The starting design was a 63-residue helical minibinder that lay with its second and third helices against the target, Minor structural protein. Nothing here was measured in a lab: the structures were computed, and each effect was judged from the predicted interface.

Target sequence: MGHTVGNGQCYAASAEYSGYLGGCGLGAGTKYGFSHVVGDTSSAADIGSSYDWKAVGWKVIFNPSYNQLVTGAIVNIKRGGQWGTGWTVDAVYGHTGIIYGLSGGKIQTYEQNAEQGQIIAKYNRIYFNSSIASIVIPPK

Starting binder sequence: QSLREAFEEFRRSGSPEAFERFGRLFDRFLEFPIESPEDEEDPKNLMKYIALAIHYRRYGKPW

Structure prediction before any mutation:
């Protein structure tokens, strides 16, 4: 059955995580609302650029290589990017999730609104070169 | 053992065994509805549990 955060979209999982850790408020029906907005908030692909992450002490890496990925980062997938085994993410909205592990050349994530529906679930994603728009790394 | 109790045991001990036990309960929690009223706090703590598990994977100890 599973557990849903915020409005059930992928954006909401990253919003709840960011809010809990004192990051930017990403909205998506979470109690944290919107904060530090500097760009369009309609696409998960743009989370790295839509907010002033530097103002809250978080780091952004755009177009990261696998070796630049960090456990605990919010990962944001380009519109139409390859994510997982044959999934092409939404061409308008992209996708987002939370990295909890990096092993076997793959990316272990918590994501919402992916293959298992509008619930928080674990995934083991194949890294595809140029699929990732950005990661956002909490301080600590 | 409740998820909350396993979380606190892991936080206190920092042991790999405690982390594995917490992890199994957390994975079960993610897949299934709350089994009892006293576990109502577990959904409110979802991101706290995720954040702690991630911290352990990154630094080898809980906070």
């Amino acid at each position: 059955m599973g557990h849903t955060v915020g409005n059930g979209q992928c954006y909401a999982a990253s919003a709840e995580y960011s809010g809990y850790l004192g990051g930017c408020g990403l909205g998506a029906g979470t109690k944290y609302g919107f904060s530090h907005v500097v760009g369009d908030t309609s696409s998960a692909a743009d989370i790295g650029s839509s907010y002033d992450w530097k103002a809250v002490g978080w780091k952004v890496i755009f177009n990261p290589s696998y070796n630049q990925l960090v456990t605990g980062a919010i990962v944001n997938i380009k519109r139409g990017g390859q994510w997982g085994t044959g999934w092409t993410v939404d061409a308008v909205y992209g996708h987002t999730g939370i990295i909890y592990g990096l092993s076997g050349g793959k990316i272990q994530t918590y994501e919402q609104n992916a293959e298992q529906g509008q619930i928080i679930a674990k995934y083991n994603r194949i890294y595809f070169n140029s699929s990732i728009a950005s990661i956002v790394i909490p301080p600590k | 053992q409740s998820l909350r109790e396993a979380f606190e045991e892991f936080r206190r001990s920092g042991s790999p065994e405690a982390f594995e036990r917490f992890g199994r309960l957390f994975d079960r929690f993610l897949e299934f509805p709350i089994e009892s009223p006293e576990d109502e706090e577990d959904p409110k703590n979802l991101m706290k549990y995720i954040a702690l598990a991630i911290h352990y994977r990154r630094y080898g100890k809980p906070w």

On binder helix 2, Phe26 and Leu30 rested against target Tyr110, Asp27 formed a salt bridge with target Lys122, and Phe29 met target His3. On helix 3, Leu46, Met47, Ile50, Ala51 and Ile54 covered a largely hydrophobic surface that included target Tyr17, Tyr20, Tyr100, Tyr110 and Ile120. Each variant was made from, and compared with, the best design at that point, called the parent sequence.

The first variant combined P43S and W63L, and its predicted affinity was much higher. In helix 3, Pro43 had only grazed target His3, whereas Ser43 sat against it and formed a hydrogen bond. At the binder's C-terminus, Trp63 had lacked a consistent partner, while Leu63 brushed target Tyr20 and Leu21. The hydrogen bond is a plausible cause, but neither mutation was tested alone. Both entered the parent sequence.

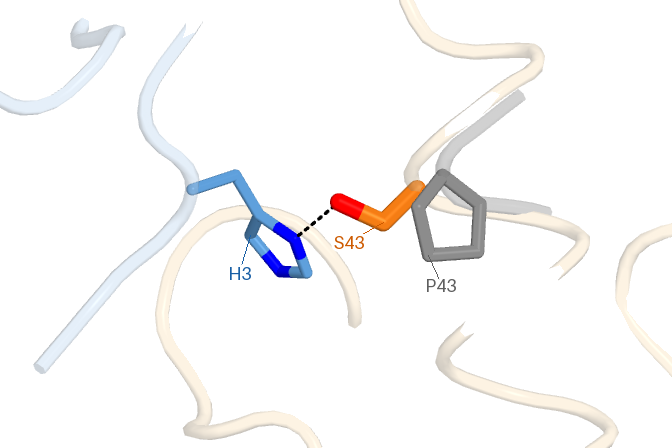
P43S beside target His3, with the old side chain in gray, the new one in orange and the target in blue. These views use one predicted model apiece and draw its polar contacts as dashes; a bond that most other predictions lack is treated as absent in the text.

I34T with M47R was predicted to bind far worse and was dropped. Binder Ile34, in a loop, had leaned on target His3, and Met47 had nestled among target Val5, Ala13, Glu16 and Tyr17. The variant could not be placed reliably on the target. Burying a charge at position 47 may have been costly, though the smaller, more polar Thr34 could share the blame.

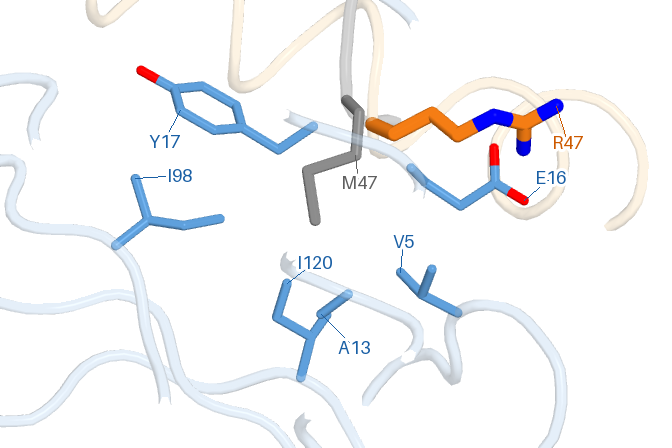
M47R among target Val5, Ala13, Glu16, Tyr17, Ile98 and Ile120.

A51G and R58Q, both in helix 3, together came out behind in the prediction. Ala51 had fitted against target Tyr17, Tyr20 and Leu21, but glycine only skimmed Tyr17 and Leu21. Arg58 had contacted target Val70 and hydrogen-bonded to the backbone of Thr71, while glutamine hardly reached either. Both sites loosened, so this pair alone could not show which mattered.

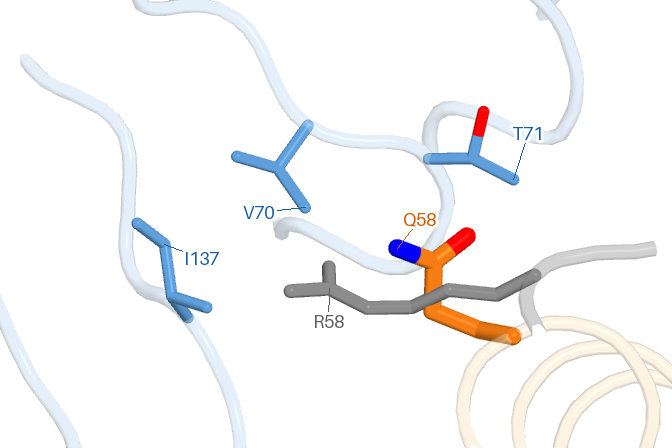
R58Q, from the paired variant, near target Val70, Thr71 and Ile137.

R58Q by itself left predicted affinity about the same and was not kept. Gln58 settled against target Thr71 in place of the arginine's contacts. That suggested the arginine's hydrogen bond was dispensable, and pointed to A51G as the likelier problem in the pair.

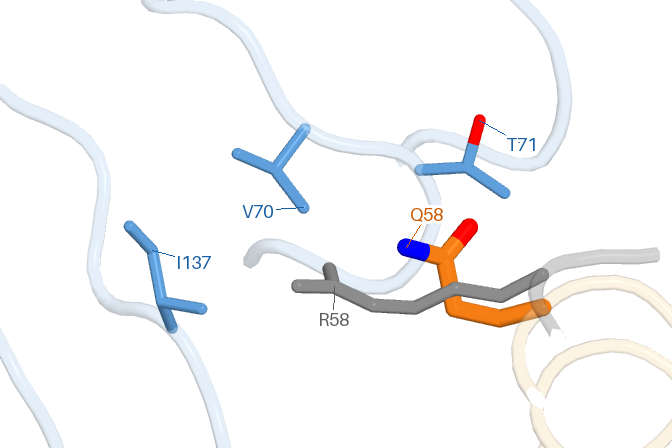
R58Q as a single mutation, near target Val70, Thr71 and Ile137.

F32S, in the loop between binder helices 2 and 3, was predicted to improve binding and joined the parent sequence. Both residues made a backbone hydrogen bond to target His3, so the contacts do not explain the gain. A small polar side chain may simply suit this loop better than an aromatic ring.

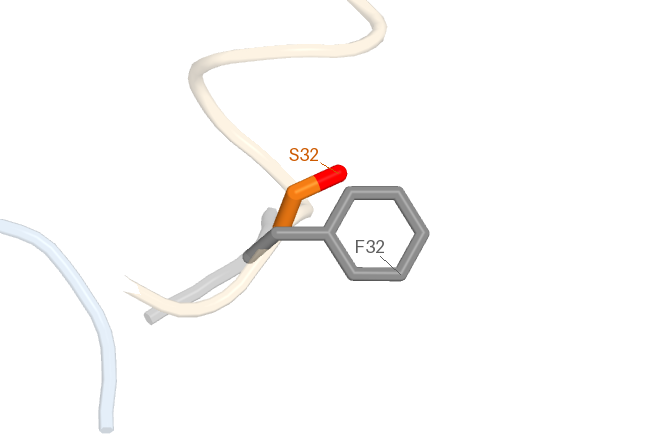
F32S, with no target residue close enough to be drawn.

With R57L in helix 3, predicted binding hardly moved, and the parent sequence kept its arginine. Arg57 had lain against target Tyr100, whereas leucine made only glancing contact with Tyr100 and Thr71. Binder Arg58 also slipped off target Val70. These contacts apparently contributed little.

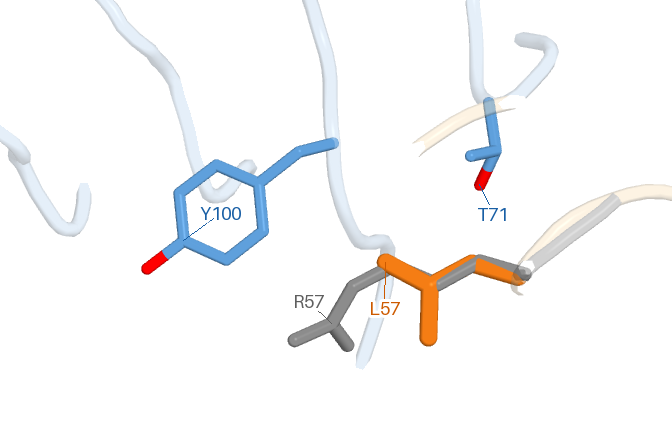
R57L next to target Thr71 and Tyr100.

Pairing L30N with I50F was predicted to weaken binding greatly. Leu30 had spanned target Tyr110, Ile120 and Lys122; asparagine instead touched target His3 and hydrogen-bonded to the backbone of Ile120. Phe50 kept the isoleucine's contact with target Tyr110 and also reached Tyr17 and Ile98. A polar amide may be a poor substitute for leucine on such a surface, but the larger ring could also have hurt.

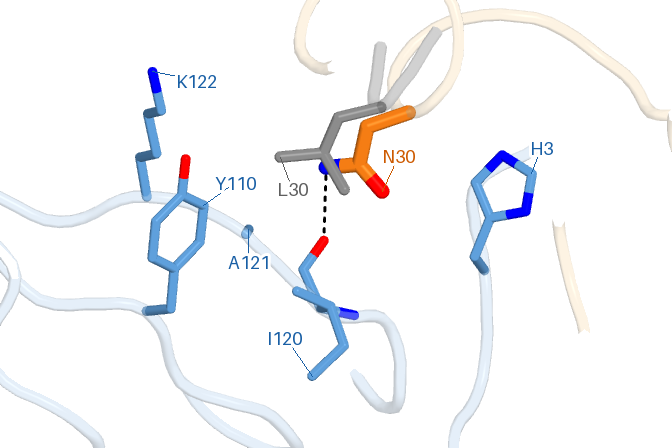
L30N with target His3, Tyr110, Ile120, Ala121 and Lys122.

A51G on its own lowered predicted affinity, so alanine stayed. Its methyl group had sat among target Tyr17, Tyr20 and Leu21, and glycine retained just a faint touch on Tyr17. Binder Arg58 also lost a hydrogen bond, which in this parent sequence went to the backbone of target Pro138. Glycine probably left a small gap, and its flexibility may have made helix 3 less stable.

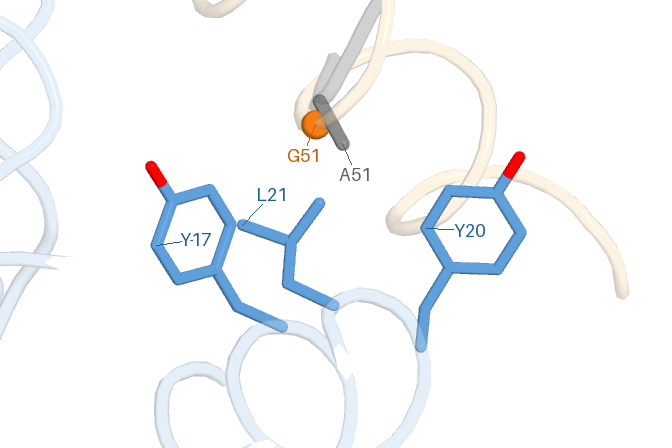
A51G facing target Tyr17, Tyr20 and Leu21.

The I50D variant fell far behind in the prediction. Ile50 had pressed on target Tyr110, and with aspartate there was no trustworthy binding arrangement to inspect. A likely reason is that a carboxylate pays heavily for leaving water to enter a hydrophobic interface.

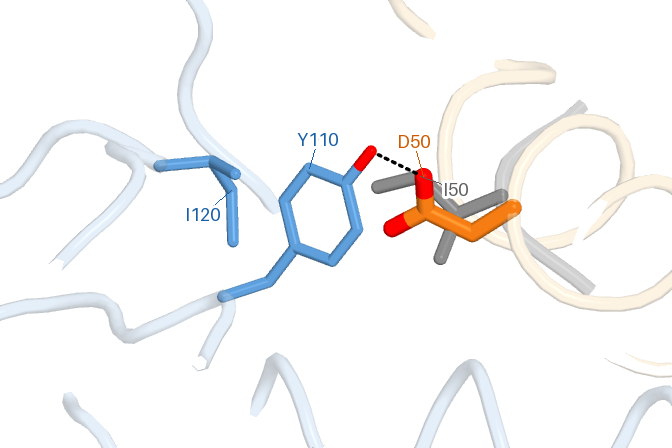
I50D near target Tyr110 and Ile120.

S32Y was predicted to impair binding, and serine was retained. The backbone hydrogen bond from Ser32 to target His3 gave way to a marginal contact. Since phenylalanine had kept that bond and still trailed serine, aromatic bulk in this loop seems a better common explanation than the bond alone.

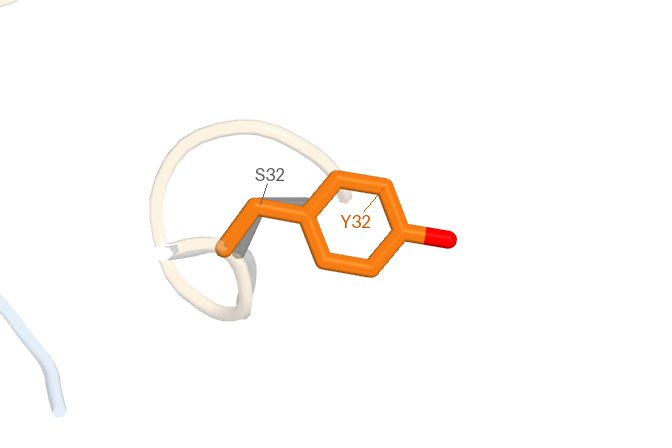
S32Y, with no target residue near enough to appear.

For F29H with I54F, predicted affinity was lower. His29 preserved the phenylalanine's packing and backbone hydrogen bond with target His3. Ile54 had bridged target Tyr17, Thr71 and Tyr100, but Phe54 held only Tyr100. Other helix 3 contacts shifted too: binder His55 gained target Leu21, for example, while binder Ala51 lost target Tyr20. The ring may have changed how the helix sat, although its effect was not separated from that of F29H.

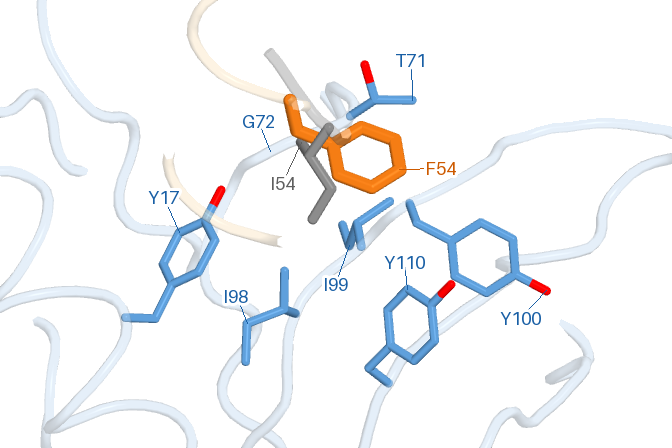
I54F among target residues including Tyr17, Thr71, Ile98, Tyr100 and Tyr110.

Taken alone, I50F was predicted to bind worse. Phenylalanine reached beyond target Tyr110 to Tyr17, Ile98 and Tyr100, and binder Asp27 gained a hydrogen bond to Tyr110. However, binder Leu30, Ala51 and Arg57 came away from target Lys122, Tyr20 and Tyr100, respectively. The extra bulk seems to have won contacts at its neighbours' expense. The earlier pair had fallen further, hinting that L30N carried its own cost, though the parent sequences differed.

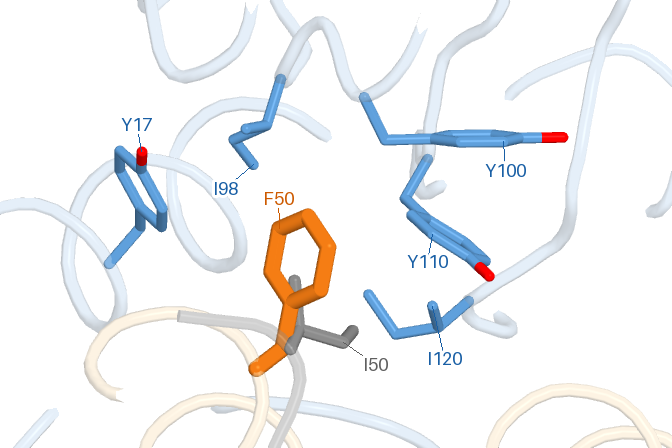
I50F surrounded by target Tyr17, Ile98, Tyr100, Tyr110 and Ile120.

L46N plus R58Y gave a much lower predicted affinity. Leu46 had rested on target Ile120, while asparagine only brushed His3, Val5 and Ile120. Tyr58 lay against target Thr71, giving up the arginine's contact with Val70 and its hydrogen bond to the Pro138 backbone. Binder Leu30, Ala51 and Ile54 also lost some of their original packing. Because position 58 had tolerated glutamine, losing the hydrophobic Leu46 is the stronger suspect, but tyrosine was never tested alone there.

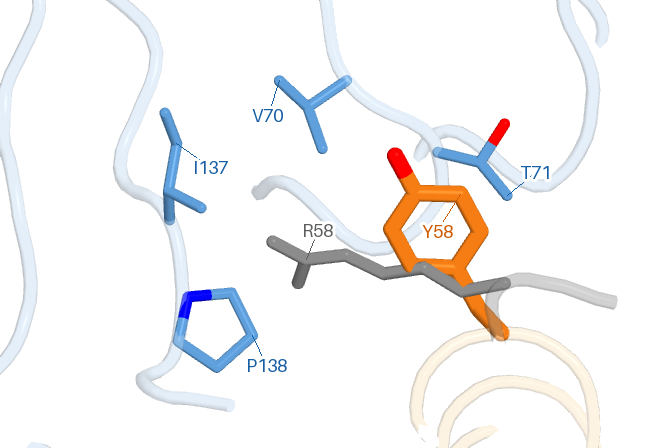
R58Y beside target Val70, Thr71, Ile137 and Pro138.

L52Y, in helix 3, was predicted to strengthen binding and was carried forward. Leu52 had made no lasting contact, and tyrosine just reached target Tyr20. Elsewhere, binder Arg58 gained packing against target Thr71, as did binder Leu63 against target Leu21. With so light a direct contact, the benefit may have come partly from better seating of the binder's C-terminal end.

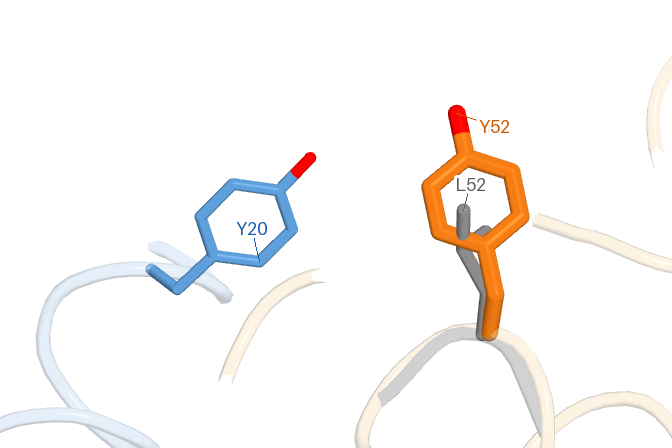
L52Y next to target Tyr20.

A51I came out behind the new parent sequence in the prediction. Ala51 had contacted target Tyr20 and Leu21, and isoleucine added Tyr17. Meanwhile, binder Met47 lost target Ile120, and binder Ile54 lost target Tyr17 and Thr71. The branched side chain probably propped the helix away from the surface. Together with the glycine result, this suggested a space about the size of a methyl group.

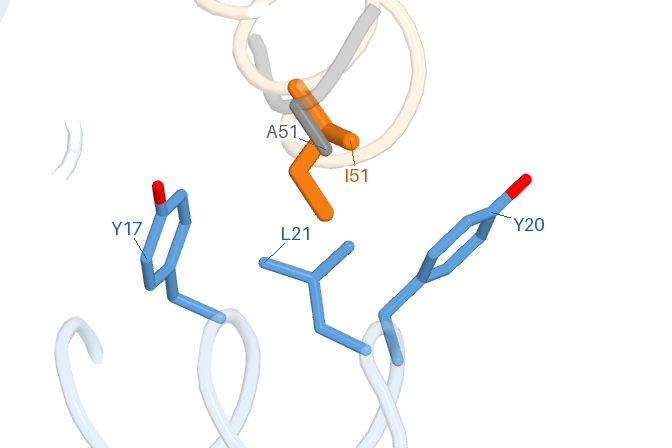
A51I facing target Tyr17, Tyr20 and Leu21.

F29G, in helix 2, was predicted to weaken binding. Glycine kept the backbone hydrogen bond to target His3 but lost the ring's packing against it, and binder Ser32 lost its own backbone bond to that histidine. The phenylalanine may both cover His3 and steady the adjoining binder loop.

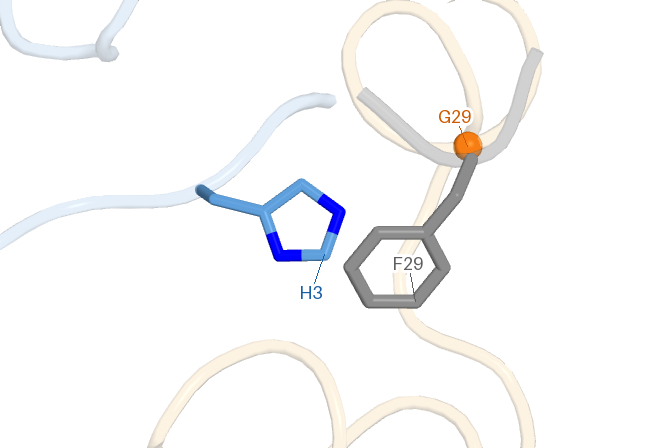
F29G beside target His3.

The best design overall carried F32S, P43S, L52Y and W63L. Its interface was modelled with confidence, and it was predicted to bind far better than the start.

Final binder sequence: QSLREAFEEFRRSGSPEAFERFGRLFDRFLESPIESPEDEEDSKNLMKYIAYAIHYRRYGKPL

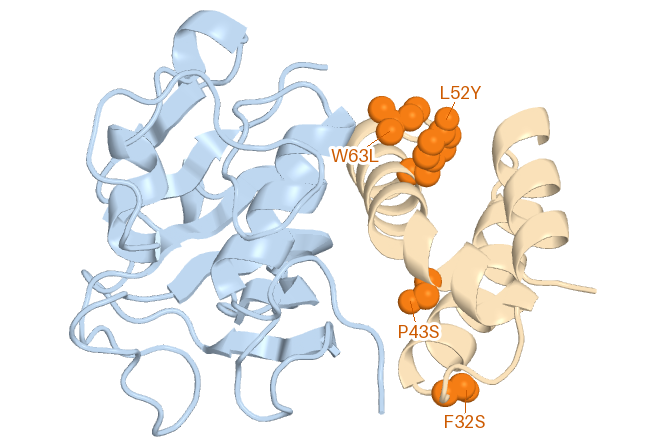
The whole final complex, with the target in pale blue, the binder in pale orange and the side chains that differ from the start as orange spheres.

Against this target, the predictions favored a closely fitted hydrophobic face on helix 3. The clearest preferences were binder Ile50 against target Tyr110 and binder Ala51 against target Tyr20 and Leu21. Binder Leu30, Leu46, Met47 and Ile54 completed the nonpolar surface, though the evidence for each came from paired mutations. Around target His3, the favored binder had a ring at position 29, serine rather than an aromatic at 32, and a hydrogen-bonding serine at 43, which was only tested together with Leu63. At the edge, tyrosine was preferred to leucine at binder position 52, while 57 tolerated leucine and 58 glutamine. The predictions argued against charged or polar residues in the hydrophobic face, glycine at 29 or 51, and extra bulk at 50 or 51, even when the larger side chain touched more of the target.